# Fitting a nanobody to a charged helical surface

How does a binder grip a surface where acids, bases and exposed hydrocarbon sit side by side? Charged groups need partners to repay the water they lose, while nonpolar groups need cover. That was the problem posed by a largely helical site on a DUF357 domain-containing protein from Methanomicrobiales.

The target: MLEKVKVPPEVYRELVAINREIHYTTDYGQIIRKAEDNGYLHAAKWLEENEDLYRRGFARGFEPSS

The starting nanobody: QVQLQESGGGLVQAGGSLRLSCAASGTIFSIDYAGWYRQAPGKERELVASIDSFGFTRYADSVKGRFTISRDNAKNTVYLQMNSLKPEDTAVYYCAVLVQLDPDDPVLYAYWGQGTQVTVSS

Modelled complex:
């Protein structure tokens, strides 16, 4: 099994909430906007900076670091 | 600890203006992101306006052209100028920030204000 993408714990919690409410999408700009709109500030910031890791995590899954 | 103090809300007639302020107190190195959200009774909280560390802004379609977000980094304060107010702008307005507390620690922390009521009468 390919390794899941490690993200900071606060980002992980918010990404989980985003997937439950909105579902992940390949439209990168849409997911950033939805994260901000819903007040998931840590996830929105992480997504803006980490497109490649988001695409990898979309395929493999995410897990909390440290 | 960081505390947010919101001010500037109140009762105003339709067509009027208000300026909301959100002052961050405590030990802060920098504000990376600031936003104003609002929630009317029975509705979900929604983003109204935001500003990032580069000065880029985003507005909800319903407020574009009427509201302006700005920031004063020297005072750690974020503003929302609200013009041409409508009854549908009635809500509790919340300030939200992502802050860096320590220049040697890149971790960002989220803080939310307690909210300020804005009521626009017809």

Every structure and binding effect here was computed, and none was measured. Numbering runs sequentially along each chain, not by an antibody scheme, and mutations always belong to the binder.

In the starting model, the binder's Tyr33, Tyr37, Ser50 and Arg58 gathered around the target's Glu36. Its Leu98 and Trp112 rested on the target's Leu41, and its Asp32 paired with the target's Lys45.

## Asparagine in place of Ser50, leucine in place of Val97

These mutations loosened the predicted hold relative to the starting design. Ser50 in CDR2 had hydrogen-bonded to the target's Glu36, while Val97 in CDR3 grazed its Leu41. Both replacements were larger, so crowding was possible, but no reliable pose emerged to show it.

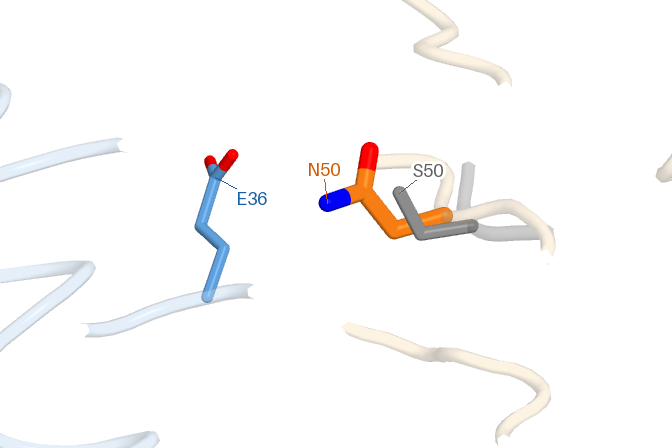
Asparagine in place of Ser50 by Glu36, with the old side chain gray, the new orange and the target blue. In every panel, a dashed line is a polar contact in that particular model; the description keeps to bonds found in a majority of the models.

## Leucine in place of Tyr33 and of Ala110

This change seemed to hurt predicted binding. Tyr33 in CDR1 had lain against the target's Leu41 and hydrogen-bonded to its Glu36, a bond leucine's side chain cannot make. Ala110 in CDR3 had only brushed the target's His42. The new complex was too uncertain to separate the effects.

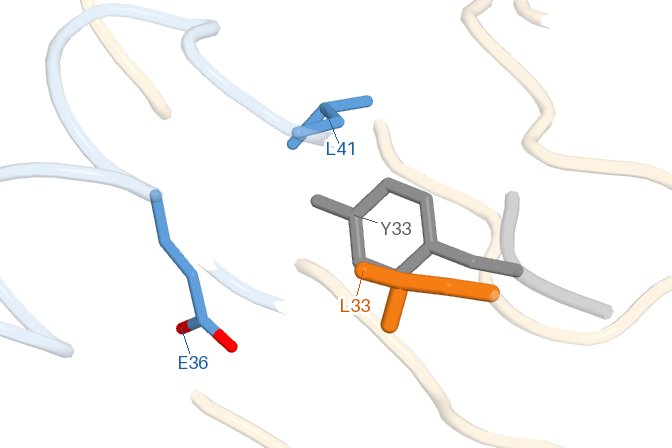
Leucine in place of Tyr33, with the target's Glu36 and Leu41.

## Aspartate in place of Leu98, asparagine in place of Leu108

This design was predicted to bind worse, with no settled pose. The two CDR3 leucines had covered the target's Leu41 and Lys45, respectively, and shorter polar groups presumably made poor substitutes.

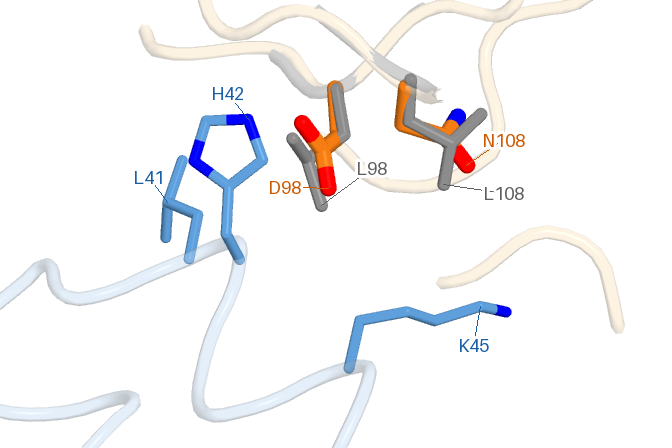
Aspartate at 98 and asparagine at 108, overlaid on the earlier pose by the target's Leu41, His42 and Lys45.

## Proline in place of Ser50, isoleucine in place of Leu98

Computed binding worsened, and the placement became doubtful. Proline removed the hydroxyl that had reached the target's Glu36, while isoleucine's earlier branch may have fitted the target's Leu41 less well.

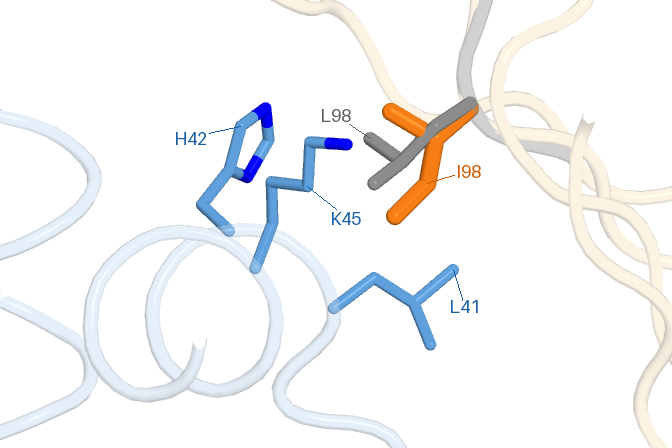
Isoleucine in place of Leu98, overlaid on the earlier pose by the target's Leu41, His42 and Lys45.

## Phenylalanine in place of Asp32, isoleucine in place of Val97

One would have expected weaker binding than with the starting design, still the best so far. Phenylalanine could not preserve Asp32's salt bridge to the target's Lys45, a plausible cost. Without a trustworthy pose, isoleucine's share remained unknown.

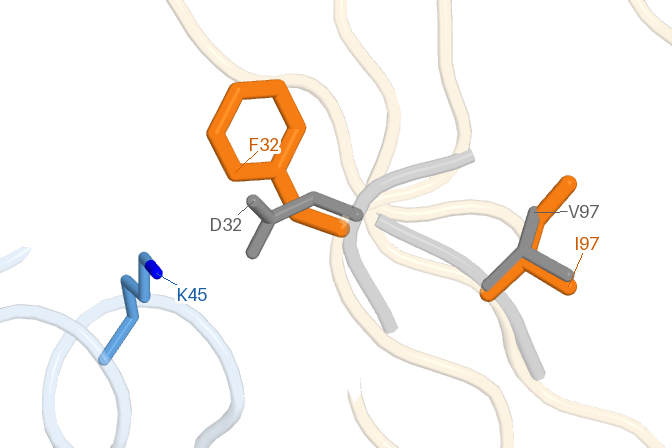
Phenylalanine at 32 and isoleucine at 97, with the target's Lys45.

## Lysine in place of Tyr33, valine in place of Ala110

This design behaved computationally as an improved binder, and both mutations were kept. Where tyrosine had offered one acid a hydrogen bond, lysine formed salt bridges with two, the target's Glu36 and Glu48, and lay along its Ala44 and Lys45. Valine turned alanine's glancing touch into packing against the target's Leu41 and His42.

Either could have helped, and together they outweighed some losses, including Ser50's hydrogen bond.

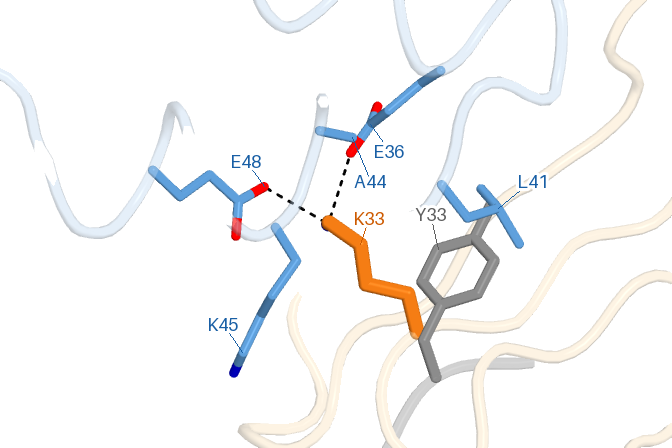
Lysine in place of Tyr33, with the target's Glu36, Leu41, Ala44, Lys45 and Glu48.

## Asparagine in place of Asp52, glycine in place of Phe54

These CDR2 mutations tightened the predicted hold further and were carried forward. Asp52 had sat near the target's Glu48, acid facing acid, and neutral asparagine probably relieved that repulsion while hardly touching it. Position 54 made no lasting contact either way. Ser50 also regained its bond to the target's Glu36.

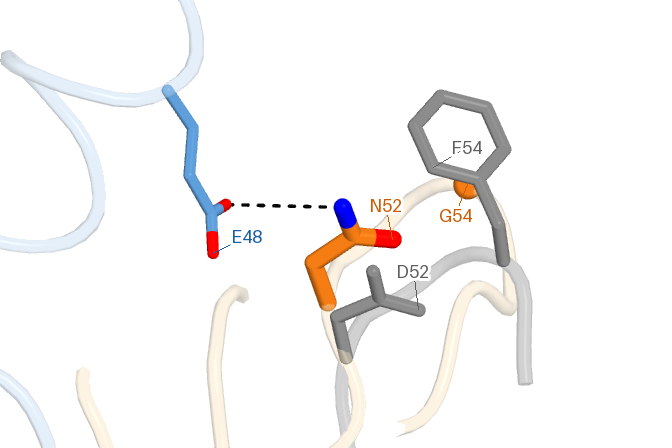
Asparagine at 52 and glycine at 54, with the target's Glu48.

## Valine in place of Ile28, glutamate in place of Asp32

This CDR1 change seemed to help predicted binding, giving a new best design so far. Glutamate kept aspartate's packing and salt bridge with the target's Lys45, perhaps more comfortably given its extra reach, and neighboring Lys33 now packed against the target's Leu41. Position 28 stayed off the interface, though an indirect contribution was possible.

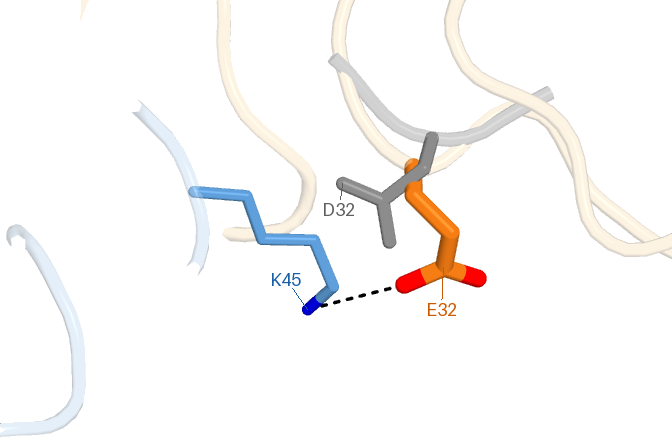
Glutamate in place of Asp32, with the target's Lys45.

## Lysine in place of Phe56, arginine in place of Val107

This design was predicted to bind about as well as the best so far, and was not kept. Position 56 in CDR2 had no steady partner before or after. Val107 in CDR3 had skimmed the target's Glu10, but arginine formed no lasting pair with it.

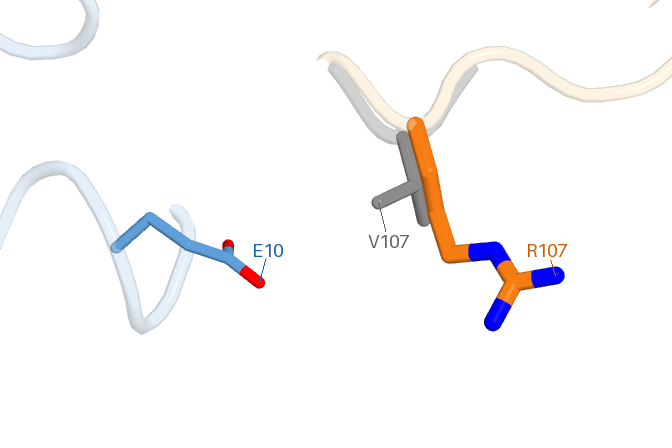
Arginine in place of Val107, with the target's Glu10.

## Histidine in place of Arg58, methionine in place of Ala96

Computed binding worsened sharply, leaving no credible pose. Arg58 in CDR2 had formed salt bridges with the target's Glu36 and Asp37 and hydrogen-bonded to the backbone of the target's Arg33. Shorter, mostly neutral histidine was unlikely to do all that. Methionine also added bulk where alanine had grazed the target's Leu41.

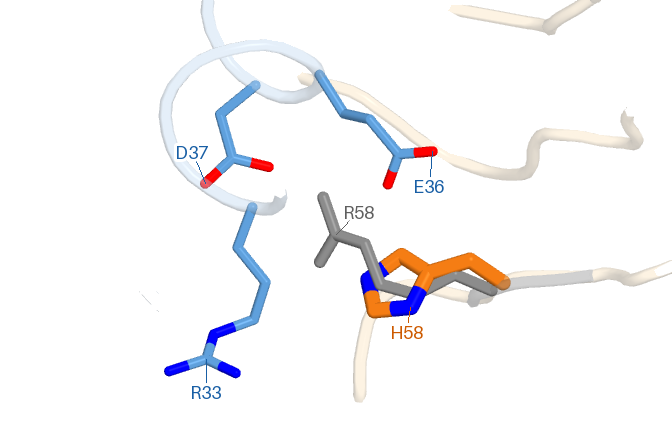
Histidine in place of Arg58, overlaid on the earlier pose by the target's Arg33, Glu36 and Asp37.

## Valine in place of Lys33, histidine in place of Leu108

One would have expected far weaker binding than with the best design so far. Valine lost both of lysine's salt bridges and merely brushed the target's Leu41 and Lys45. Histidine preserved leucine's packing on Lys45 and its backbone hydrogen bond to the target's His42, so position 33 was the likelier cause.

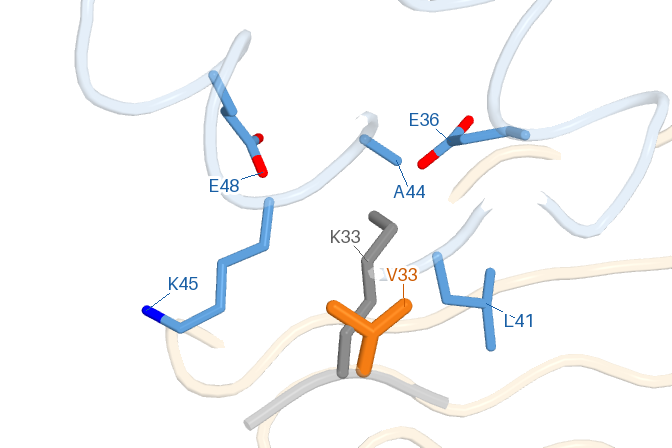
Valine in place of Lys33, with the target's Glu36, Leu41, Ala44, Lys45 and Glu48.

## Arginine in place of Phe56 and of Val107

This design behaved computationally as an equivalent of the best so far, which stayed in place. Neither arginine found a steady partner. Again, positive charge without an acid to pair with apparently bought nothing.

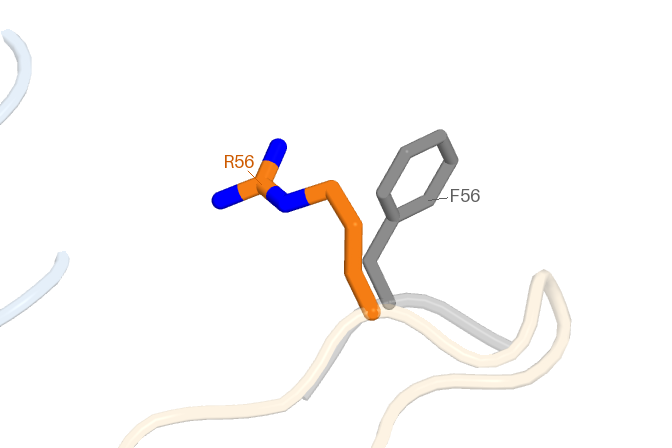
Arginine in place of Phe56, with no target residue near enough to draw.

## Glutamine in place of Ser50, threonine in place of Leu98

These mutations left the predicted hold much looser and the pose unresolved. Leu98 by now nestled against the target's Leu41, His42 and Lys45, which smaller threonine would struggle to cover. Glutamine may have been too long to reproduce serine's bond to the target's Glu36.

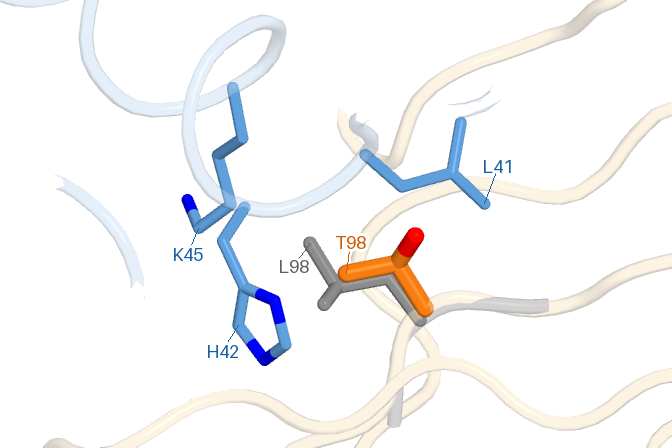
Threonine in place of Leu98, overlaid on the earlier pose by the target's Leu41, His42 and Lys45.

## Aspartate in place of Lys33, isoleucine in place of Val110

This change seemed to hurt predicted binding badly. Aspartate reversed the charge that had linked the target's Glu36 and Glu48, inviting repulsion. Isoleucine enlarged a side chain already against the target's Leu41 and His42, but no dependable pose showed whether that mattered.

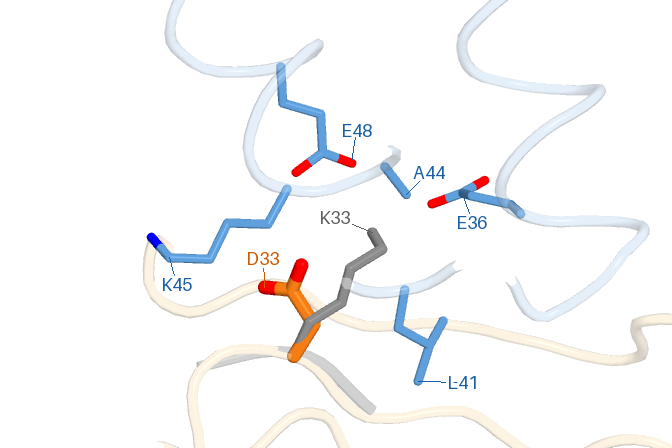
Aspartate in place of Lys33, overlaid on the earlier pose by the target's Glu36, Leu41, Ala44, Lys45 and Glu48.

## Phenylalanine in place of Val97, valine in place of Leu108

This design was predicted to bind far worse. Phenylalanine still only grazed the target's Leu41. Valine kept the backbone bond to the target's His42 but stopped packing on its Lys45, which also lost its salt bridge to the binder's Glu32. Disruption around Lys45 may explain the decline.

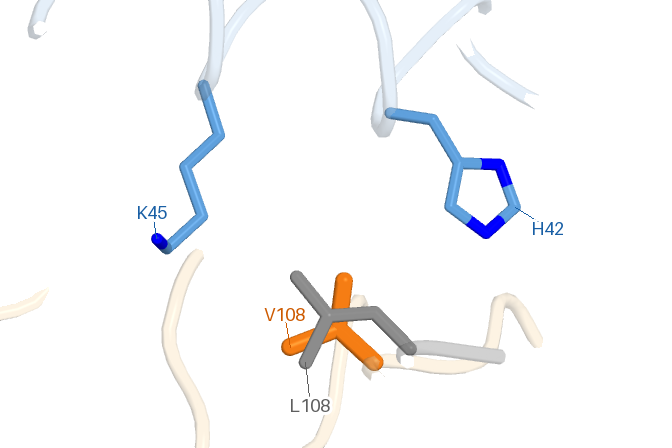
Valine in place of Leu108, with the target's His42 and Lys45.

## Tyrosine in place of Lys33, lysine in place of Tyr109

Computed binding fell steeply. The restored tyrosine packed much as lysine had, but traded two salt bridges for one hydrogen bond to the target's Glu36, suggesting that charge mattered here. Position 109 in CDR3 still only skimmed the target's His42, although neighboring Val110 stopped packing against that histidine.

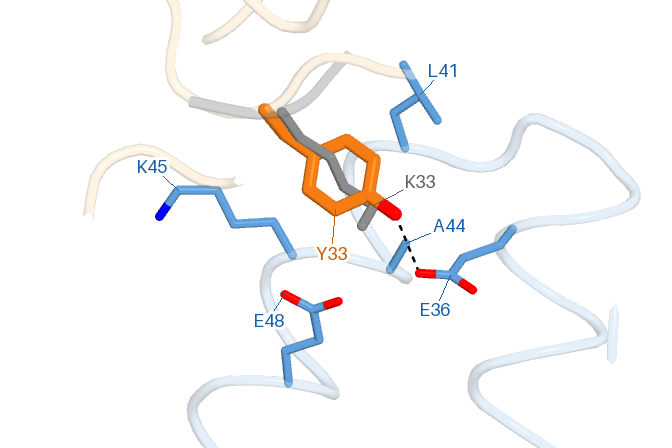
Tyrosine in place of Lys33, with the target's Glu36, Leu41, Ala44, Lys45 and Glu48.

## Tyrosine in place of Lys33, proline in place of Val110

One would have expected much weaker binding than with the best design so far, and no convincing pose appeared. Position 33 again lost its charge, while proline may have distorted the backbone where valine had covered the target's Leu41 and His42.

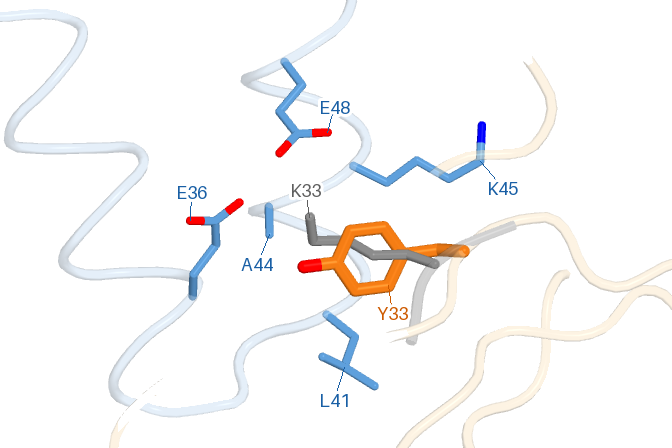
Tyrosine in place of Lys33, beside the target's Glu36, Leu41, Ala44, Lys45 and Glu48.

## Aspartate in place of Lys33, glycine in place of Val97

This design behaved computationally as a severely compromised binder. Aspartate found a salt bridge with the target's Lys45, but gave up lysine's two and sat near the like-charged Glu48, probably a poor exchange. Glycine, like valine, hardly met the target's Leu41.

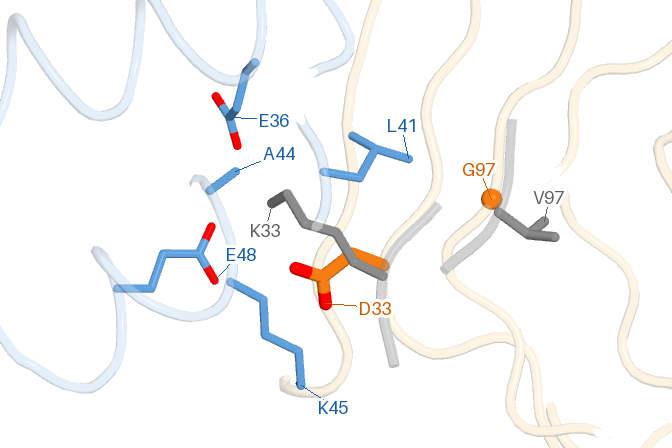
Aspartate at 33 and glycine at 97, with the target's Glu36, Leu41, Ala44, Lys45 and Glu48.

## Asparagine in place of Lys33, isoleucine in place of Arg58

These mutations greatly loosened the predicted hold, and the pose could not be trusted. Together they removed the positive charges that had paired with the target's Glu36, Asp37 and Glu48, the likely reason for the loss.

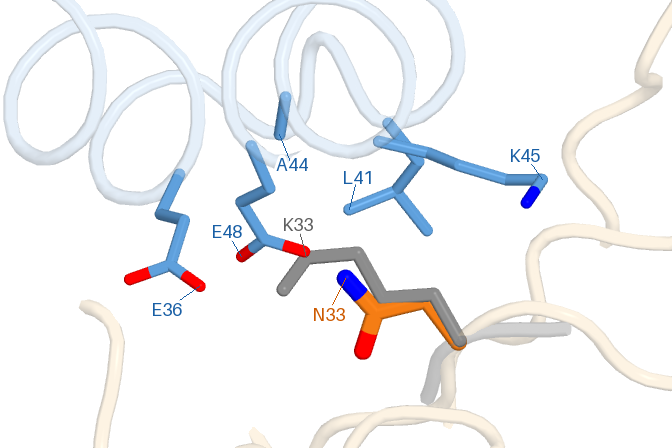
Asparagine in place of Lys33, overlaid on the earlier pose by the target's Glu36, Leu41, Ala44, Lys45 and Glu48.

## What this target wants from a binder

The best design overall carried Val28, Glu32, Lys33, Asn52, Gly54 and Val110. It had a confidently modelled interface and was predicted to bind far better than the start.

Its sequence: QVQLQESGGGLVQAGGSLRLSCAASGTVFSIEKAGWYRQAPGKERELVASINSGGFTRYADSVKGRFTISRDNAKNTVYLQMNSLKPEDTAVYYCAVLVQLDPDDPVLYVYWGQGTQVTVSS

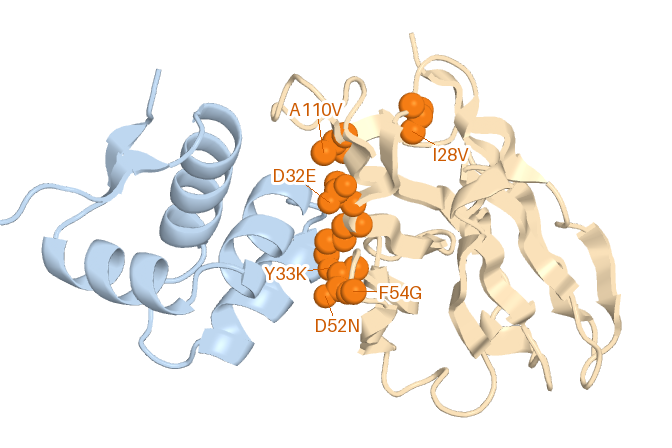
The final complex, with the target pale blue, the binder pale orange and the mutated side chains as orange spheres.

Mutations came in pairs, so individual roles remained inferences. The predictions favored long, positive side chains facing the target's acids: Lys33 for Glu36 and Glu48, and Arg58 for Glu36 and Asp37. Small Ser50 and the framework's Tyr37 added hydrogen bonds to Glu36, while an acid at binder position 32 answered the target's Lys45.

They also favored medium-sized nonpolar side chains, Leu98, Leu108 and Val110, over the target's Leu41, His42 and Lys45, with the framework's Trp112 against its Gly39.

They argued against acids near the target's Glu48, against giving up the charge at binder position 33 or 58, and against shortening those leucines. Extra positive charge at positions 56 and 107 brought no predicted gain.